# Side chains at the interface of a minibinder and a HicB antitoxin

The target is a bacterial type II toxin-antitoxin system HicB family antitoxin.

Target sequence: MMEYKGYVAAIEFDDSVDRLHGRVVNSGPYPIATFEATDVDGIRLEFQRSIDEYLASCKEDGVEPRKPFSGTLNLRLGPDLHQRAALSASARGMSLNSWIKLAVEEAMPGTGAAAAAPACHDVRPRSPSHKRRRPSRGR

Starting minibinder sequence: MMRFEKFRLHRRENGAAAGRTRVRLEDGSIVPTNIFAAPPKGKIRYRFFLFNERDDSSFEAIRFVPGDGDFTEEDVLEALESAVREFLREKRRR

In silico complex, binder last:
Amino acid sequence: MMEYKGYVAAIEFDDSVDRLHGRVVNSGPYPIATFEATDVDGIRLEFQRSIDEYLASCKEDGVEPRKPFSGTLNLRLGPDLHQRAALSASARGMSLNSWIKLAVEEAMPGTGAAAAAPACHDVRPRSPSHKRRRPSRGR
Amino acid sequence: MMRFEKFRLHRRENGAAAGRTRVRLEDGSIVPTNIFAAPPKGKIRYRFFLFNERDDSSFEAIRFVPGDGDFTEEDVLEALESAVREFLREKRRR
């Protein structure tokens, strides 16, 4: 995935309009930027432009831009929980970081199937962030 | 009556444009919107992404309008008005 100024974008091919489509995925409940182009170099350029235009608009409007979620955080687990988590991760052949990530994923609401499974890795369903096809021609 | 606040449109070298606005609906709610316009032969293709901050929903609309490749800001907003009305119909069905 592409990164610019802390923002991360996912890219997909949109067959309905024969273009690459990009969207920021780490800016909260909806993307602060979406963009499109016909090739890889173009989509990289449009990504950067869209982010810069977003930030400039926020500055002009006097609003704080939505900050990117980096996926990195510091945790203070305390010594007992830290040791128990590390032992649990080791027992499963996982790094502590991967074990914590899995535990957080399992705690997320939205899929009862994941919550019912034993503590095993499973395949997460893809989010249908904009699933709908293009609407019919306008009016 | 809906209003288009903070409307911005940035023209690209190839005749396309990218932009954004905050659509204020009659109930006072705001729909942040991303805008793309591109001039394929004989028509203008608009692509709008409409986001709803209150219920975390999003909607994509595509419009093809006959034209010779030129479009004004007013043309963009007219197409967007159509897309917002469709968005509101889809929102009620859901």

All structures and binding outcomes here are computed predictions, not measurements.

## The central strands

The variant carrying H10F, P40H and F49D is predicted to bind far more tightly than the starting design. Binder F10 rests against target E53, as the histidine did, and H40 reaches target V17, where proline had no steady contact. Binder D49 replaces packing against target T34 with a hydrogen bond. The pose also shifts, adding a hydrogen bond from binder R8 to target S57 and bringing binder F36 against target R19. No single change can take the credit. All three carry forward into the parent, the best design so far, on which each new variant is built.

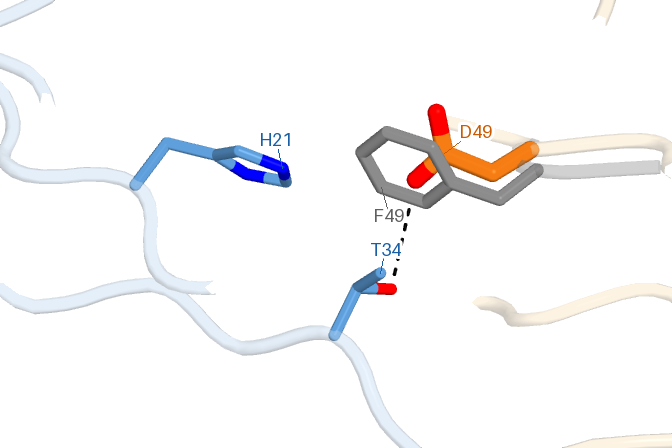
F49D beside target H21 and T34, with the old side chain in gray, the new one in orange and target residues in blue. Only one of the repeated predictions is pictured each time, with dashes for its possible hydrogen bonds; the description keeps to bonds found in a majority of the models.

With R20E, R45M and F59V, predicted binding comes out weaker than for the parent. Binder position 20 exchanges packing against target Y54 for a hydrogen bond to target S57. M45 keeps contact with target V17 but cannot form arginine's salt bridges to target D14 and E36, while V59 only grazes the target. Lost packing or lost charge pairing could be responsible, and the parent stays.

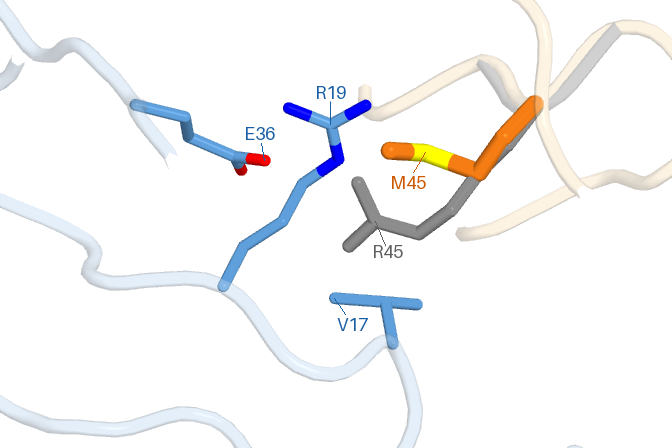
R45M near target V17, R19 and E36, with the old binder laid onto the new pose.

Following F10R, F51Y and D56Q, the target is expected to be bound about as well as by the parent. Binder R10 adds a salt bridge to target E53, Y51 preserves the ring's contacts with target Y30 and P31, and Q56 draws back from target P29. Elsewhere, binder R47 loses its salt bridge to target E36. Gains and losses may cancel, and none of the changes is kept.

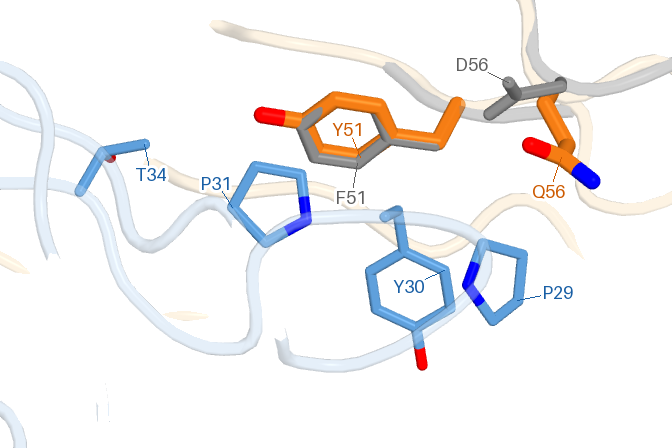
F51Y and D56Q near target P29, Y30, P31 and T34, with the old binder overlaid on the new pose.

If K6I, F10Y and E53L are applied to the binder, modelled binding stays roughly flat. I6 gives up a salt bridge to target D61, and Y10 still lies against target E53. The binder's own position 53 loses a hydrogen bond to target Y30 but keeps its packing there. Exposed polar contacts often contribute little because water competes for them, which may apply here. The parent is retained.

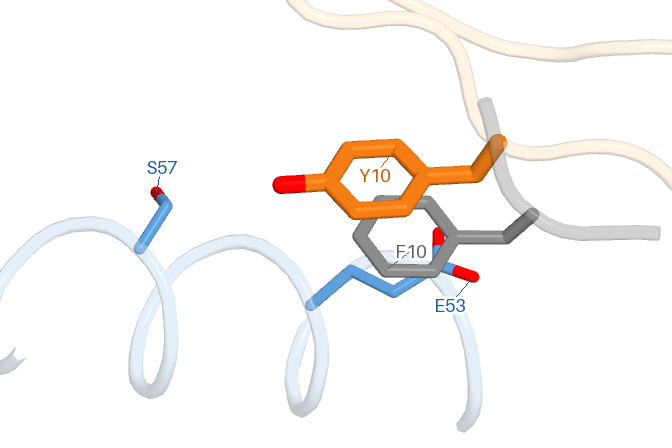
F10Y beside target E53 and S57.

## The binder's C-terminus

The R94E variant is predicted to bind about as tightly as the parent. Neither side chain makes steady contact with the target from this last position in the chain, which probably explains why even a charge reversal goes unnoticed. The change is not carried forward.

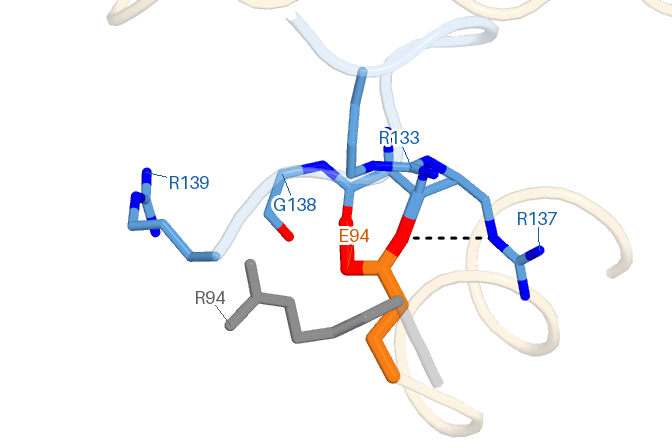
R94E with target R133, R137, G138 and R139.

## Facing the target's strands and helix

With R45H, computed binding comes out about equal to the parent's. On the binder's fifth strand, arginine paired with target D14 and E36 but also sat near the like charge of target R19. Histidine keeps the packing against target V17 and hydrogen-bonds to target E36. Being mostly neutral, it plausibly sheds attraction and repulsion together. The parent keeps R45.

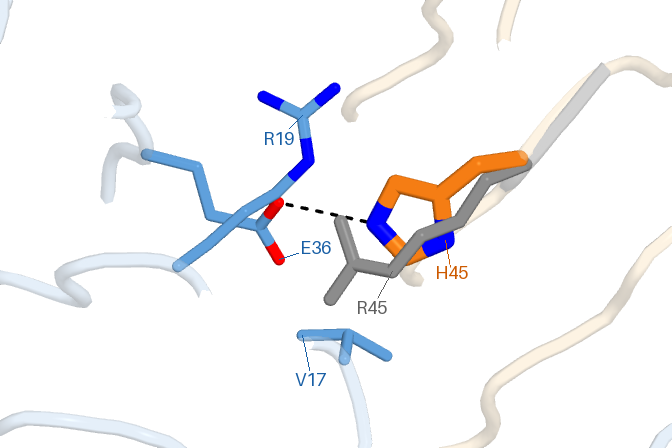
R45H near target V17, R19 and E36, with the old binder superimposed on the new pose.

Following F36R, the model has the target bound about as well as by the parent. The phenylalanine, on the binder's fourth strand, lay against target R19 and E36. Arginine instead lies along target F35 and E36, hydrogen-bonds to target S50 and the T34 backbone, and forms a salt bridge with target E46. The cost of ordering and desolvating a long, charged side chain may offset these new contacts. F36 stays.

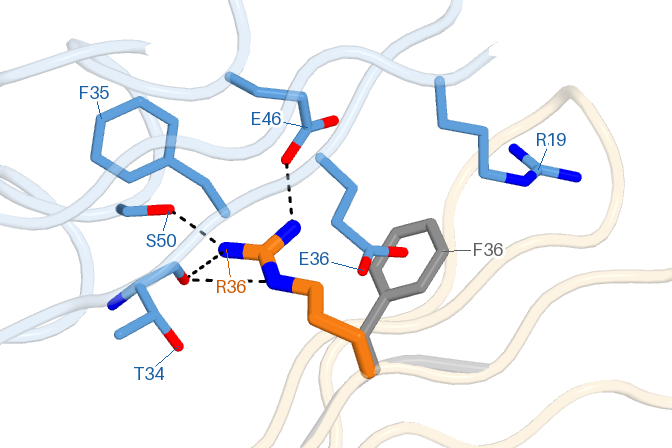
F36R among target R19, T34, F35, E36, E46 and S50.

If R12W, F36Y and E60V are applied to the binder, predicted binding drops sharply. W12 still lies against target E46 and R49 and hydrogen-bonds to E46, but arginine's salt bridges to target E46 and E53 are gone. Binder Y36 keeps contact with target E36 and loses target R19, while binder position 60 has no steady contact before or after. Binder R47 also loses its polar links to target H21 and E36. Removing a positive charge from beside the helix's acidic residues is a plausible cause, though it is not isolated. The variant is dropped.

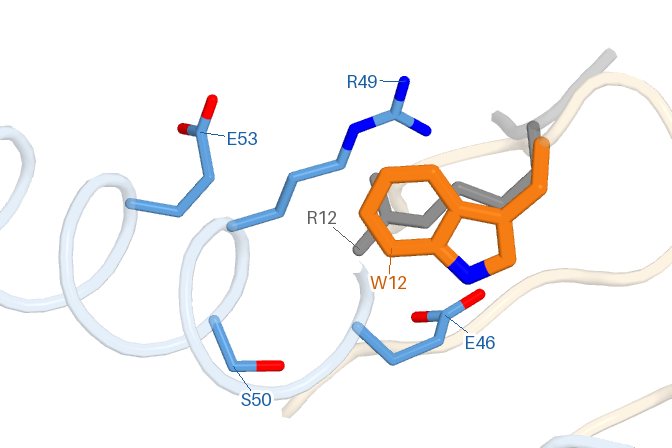
R12W beside target E46, R49, S50 and E53.

## The binder's helix

The E90L variant is expected to bind about as tightly as the parent. This position on the binder's helix has no steady target contact with either residue, so leucine apparently finds no target surface to bury itself against. E90 remains.

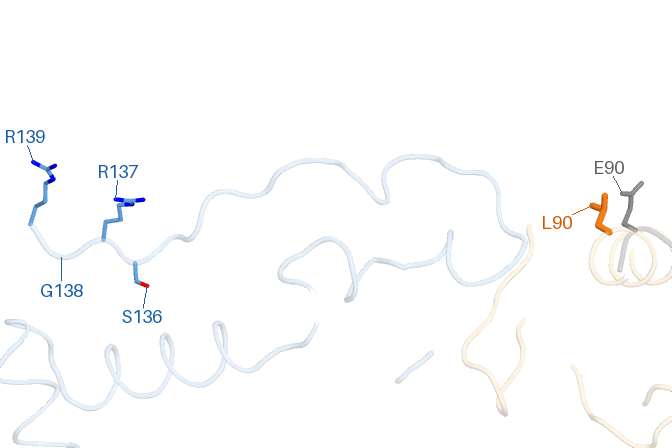
E90L with target S136, R137, G138 and R139.

## Around target V17

With H40G, predicted binding comes out level with the parent's. Histidine on the fourth strand leaned on target V17, whereas glycine only brushes target S16 and V17. In the shifted pose, binder R8 loses its contacts with target S57 and E60, while binder R20 gains a salt bridge to target E53. The histidine seems dispensable, perhaps because other contacts compensate, but it stays in the parent.

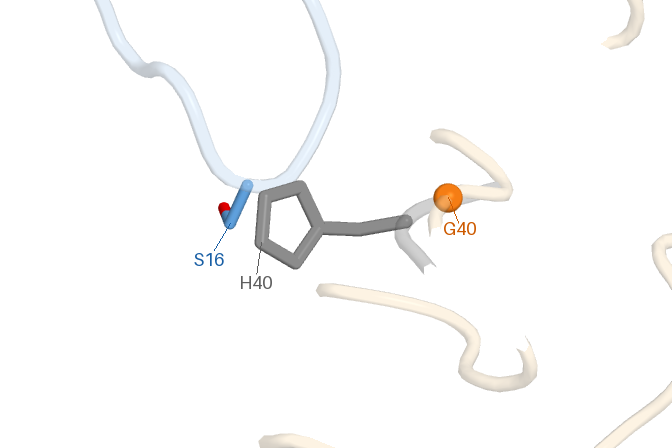
H40G near target S16, with the old binder laid onto the new pose.

Following R45Y, the target is predicted to be bound better than by the parent. Tyrosine gives up the salt bridges to target D14 and E36, but fits against target V17, R19 and E36 and hydrogen-bonds to E36. Binder F64 also reaches target V17. Histidine offered a similar hydrogen bond and the same relief from the charge of target R19 without a gain, so the larger ring's broader packing is the likelier explanation. This variant becomes the parent.

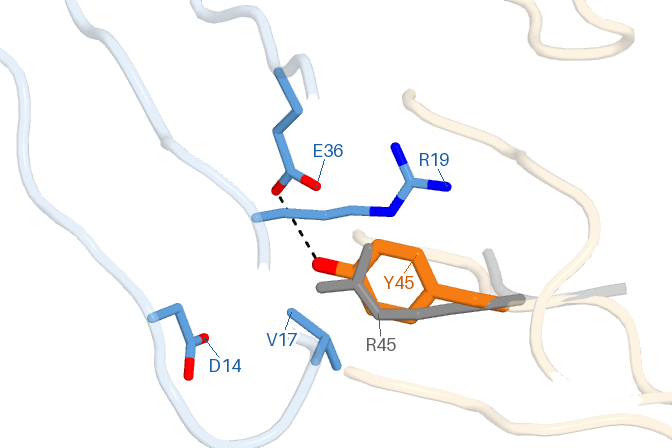
R45Y among target D14, V17, R19 and E36.

## Target E53 and the P29 to P31 loop

If F10H is applied to the binder, computed binding holds about steady. This restores the starting residue on the second strand, and either ring sits against target E53. Binder R8 loses its hydrogen bond to target S57 at no evident cost. Together with the arginine and tyrosine variants, this suggests that position 10 is permissive. F10 is retained.

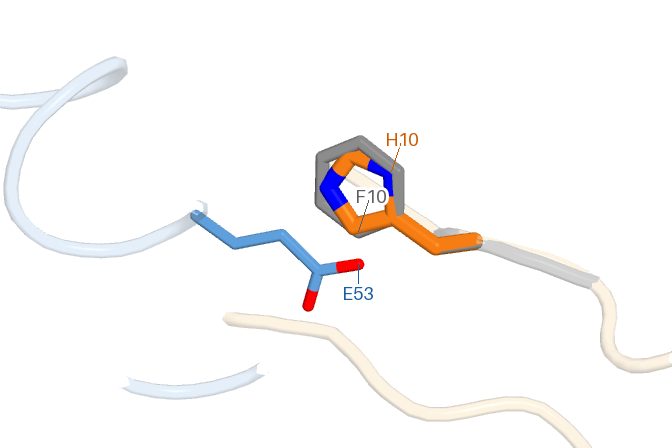
F10H beside target E53, with the old binder overlaid on the new pose.

The variant with K41R, D56E and R85E is modelled as binding about as tightly as the parent. R41, in a binder loop, just reaches target D18, and the longer E56 turns a glancing contact with target P29 into packing. Position 85 on the binder's helix has no steady contact either way. Conservative changes at the rim seem to matter little, and none of the three is adopted.

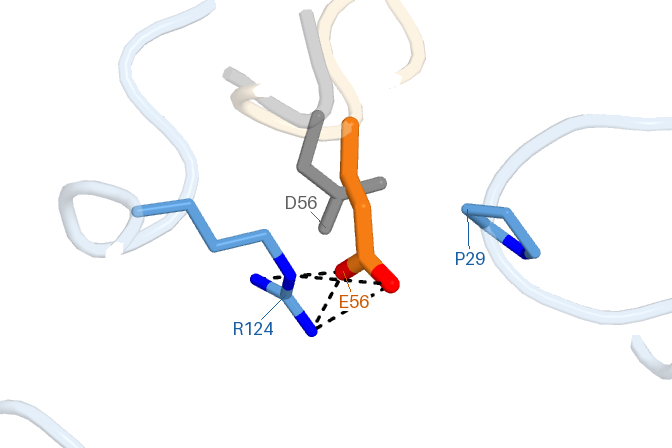
D56E with target P29 and R124, the old binder superimposed on the new pose.

With D49F, predicted binding comes out stronger than for the parent. Aspartate on the fifth strand hydrogen-bonded to target T34, whereas phenylalanine settles against target R23 and P31. As the pose adjusts, binder N34 gains a hydrogen bond to the backbone of target P31, and binder F51 moves from target P31 to P29. Burying a ring here is probably worth more than aspartate's hydrogen bond. This return to the starting residue joins the parent, a reminder that a change inside a successful group, as F49D was, need not be helpful itself.

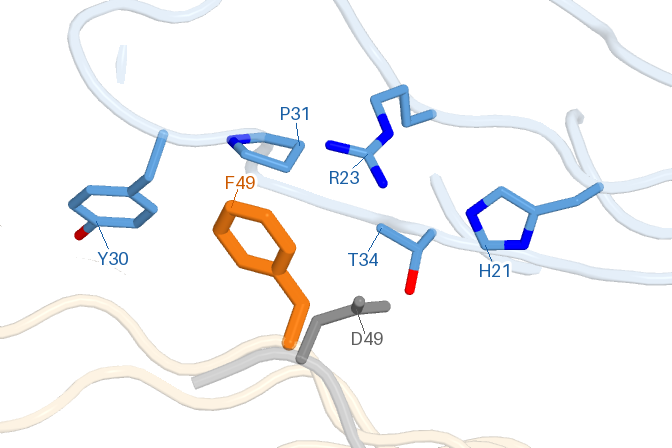
D49F among target H21, R23, Y30, P31 and T34.

## Across the target's strands

Following E60D in the binder, the target is expected to be bound about as well as by the parent. In this parent, binder E60 on the sixth strand forms a salt bridge with target R23, and the shorter aspartate preserves it. Either acid apparently has enough reach, and the glutamate stays.

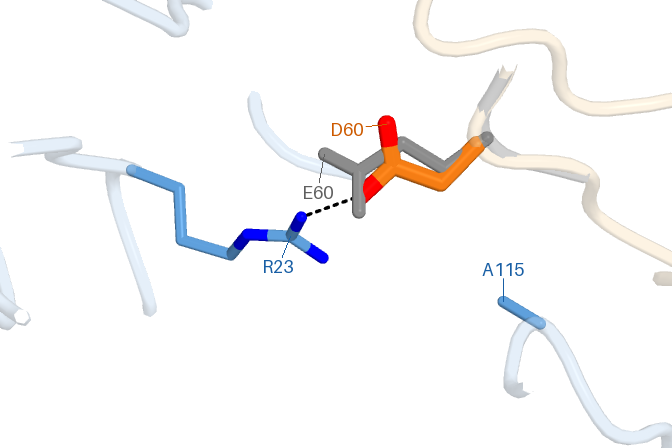
Binder E60D with target R23 and A115, the old binder laid onto the new pose.

If R22M, F36S and Y45R are applied to the binder, modelled binding goes down. Position 22 only skims target Y30 with either residue. S36 hydrogen-bonds to target T34 but gives up the ring's packing against target R19 and E36. R45 regains salt bridges to target D14 and E36, while binder R47 loses its own to E36. The result agrees with the earlier preference for tyrosine at 45, though losing F36 may contribute too. The parent is unchanged.

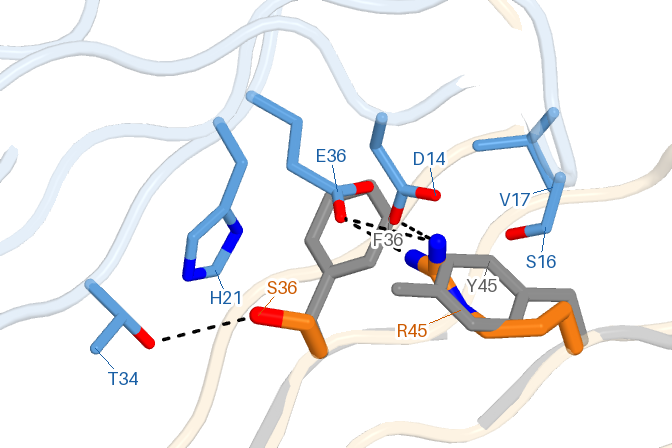
Y45R and F36S near target D14, S16, V17, H21, T34 and E36, with the old binder overlaid on the new pose.

## The target's helix and neighbouring strands

The A18S variant is predicted to bind about as tightly as the parent. Alanine on the binder's third strand has no steady contact, and serine comes only to the edge of target E46. So marginal a contact presumably adds little, and A18 remains.

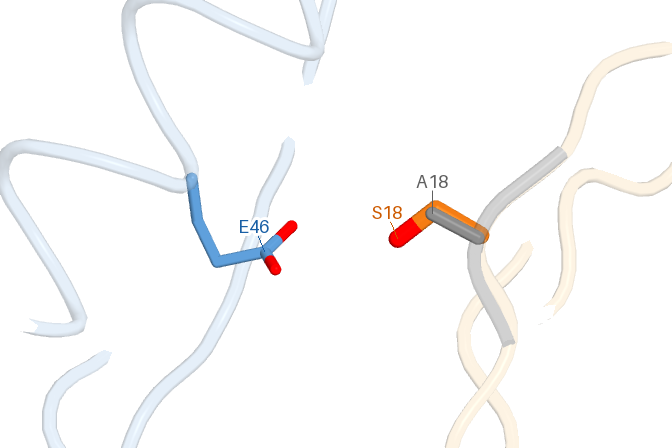
A18S beside target E46.

With R8N, F36G and Y45D, computed binding comes out far weaker than for the parent. The shorter N8 loses the salt bridges to target E60 and D61 and hardly reaches target S57. G36 and D45 remove the rings that covered target R19 and E36, and binder R47 loses its salt bridge to target E36. Aspartate may also be unwelcome near the target's acidic residues. The damage spans both helix and strands and cannot be assigned to one change. None is kept.

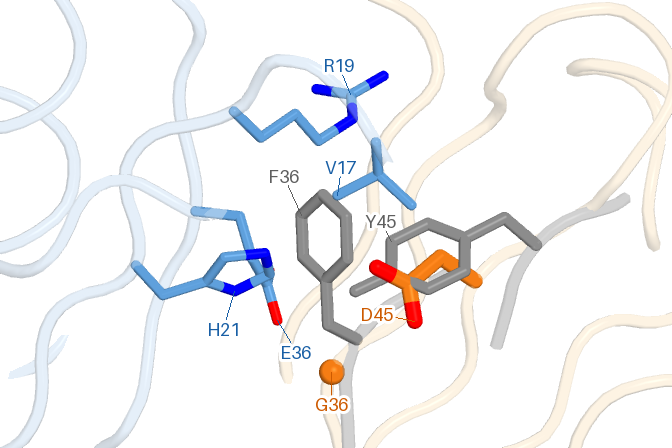
Y45D and F36G near target V17, R19, H21 and E36.

## The whole interface

The best design overall is the parent produced by D49F. It differs from the start by H10F, P40H and R45Y, and is predicted to bind far better, with a confidently modelled interface. Of these changes, only R45Y shows a benefit on its own. The contacts do not fully explain the first variant's large gain.

Final sequence: MMRFEKFRLFRRENGAAAGRTRVRLEDGSIVPTNIFAAPHKGKIYYRFFLFNERDDSSFEAIRFVPGDGDFTEEDVLEALESAVREFLREKRRR

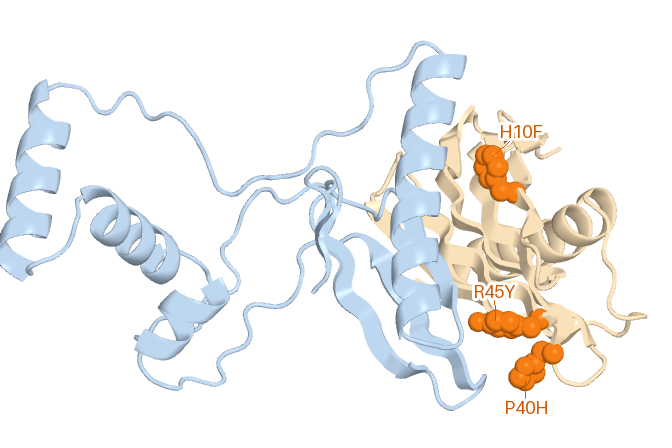
The final complex, with the target in pale blue, the binder in pale orange and side chains that differ from the start as orange spheres.

The predictions favor aromatic side chains over the target's strands and adjoining loops. The clearest cases are tyrosine at binder position 45, against target V17, R19 and E36, and phenylalanine at 49, against target R23 and P31. Binder F36 and F51 extend this surface, although arginine also serves at 36. Around the rings, the favored design matches charges: binder K6, R8 and R12 face the acidic residues of the target's helix, binder R47 pairs with target D14 and E36, and an acid at binder position 60 meets target R23.

The predictions argue against replacing the binder's arginines at 8, 12 or 20, or putting small residues at 36 and 45, though these warnings rest on grouped changes. They also disfavor trading the ring at 49 for aspartate. Binder positions 10 and 40 appear tolerant, and changes at 85, 90 and 94, which lack steady target contact, offer no predicted gain.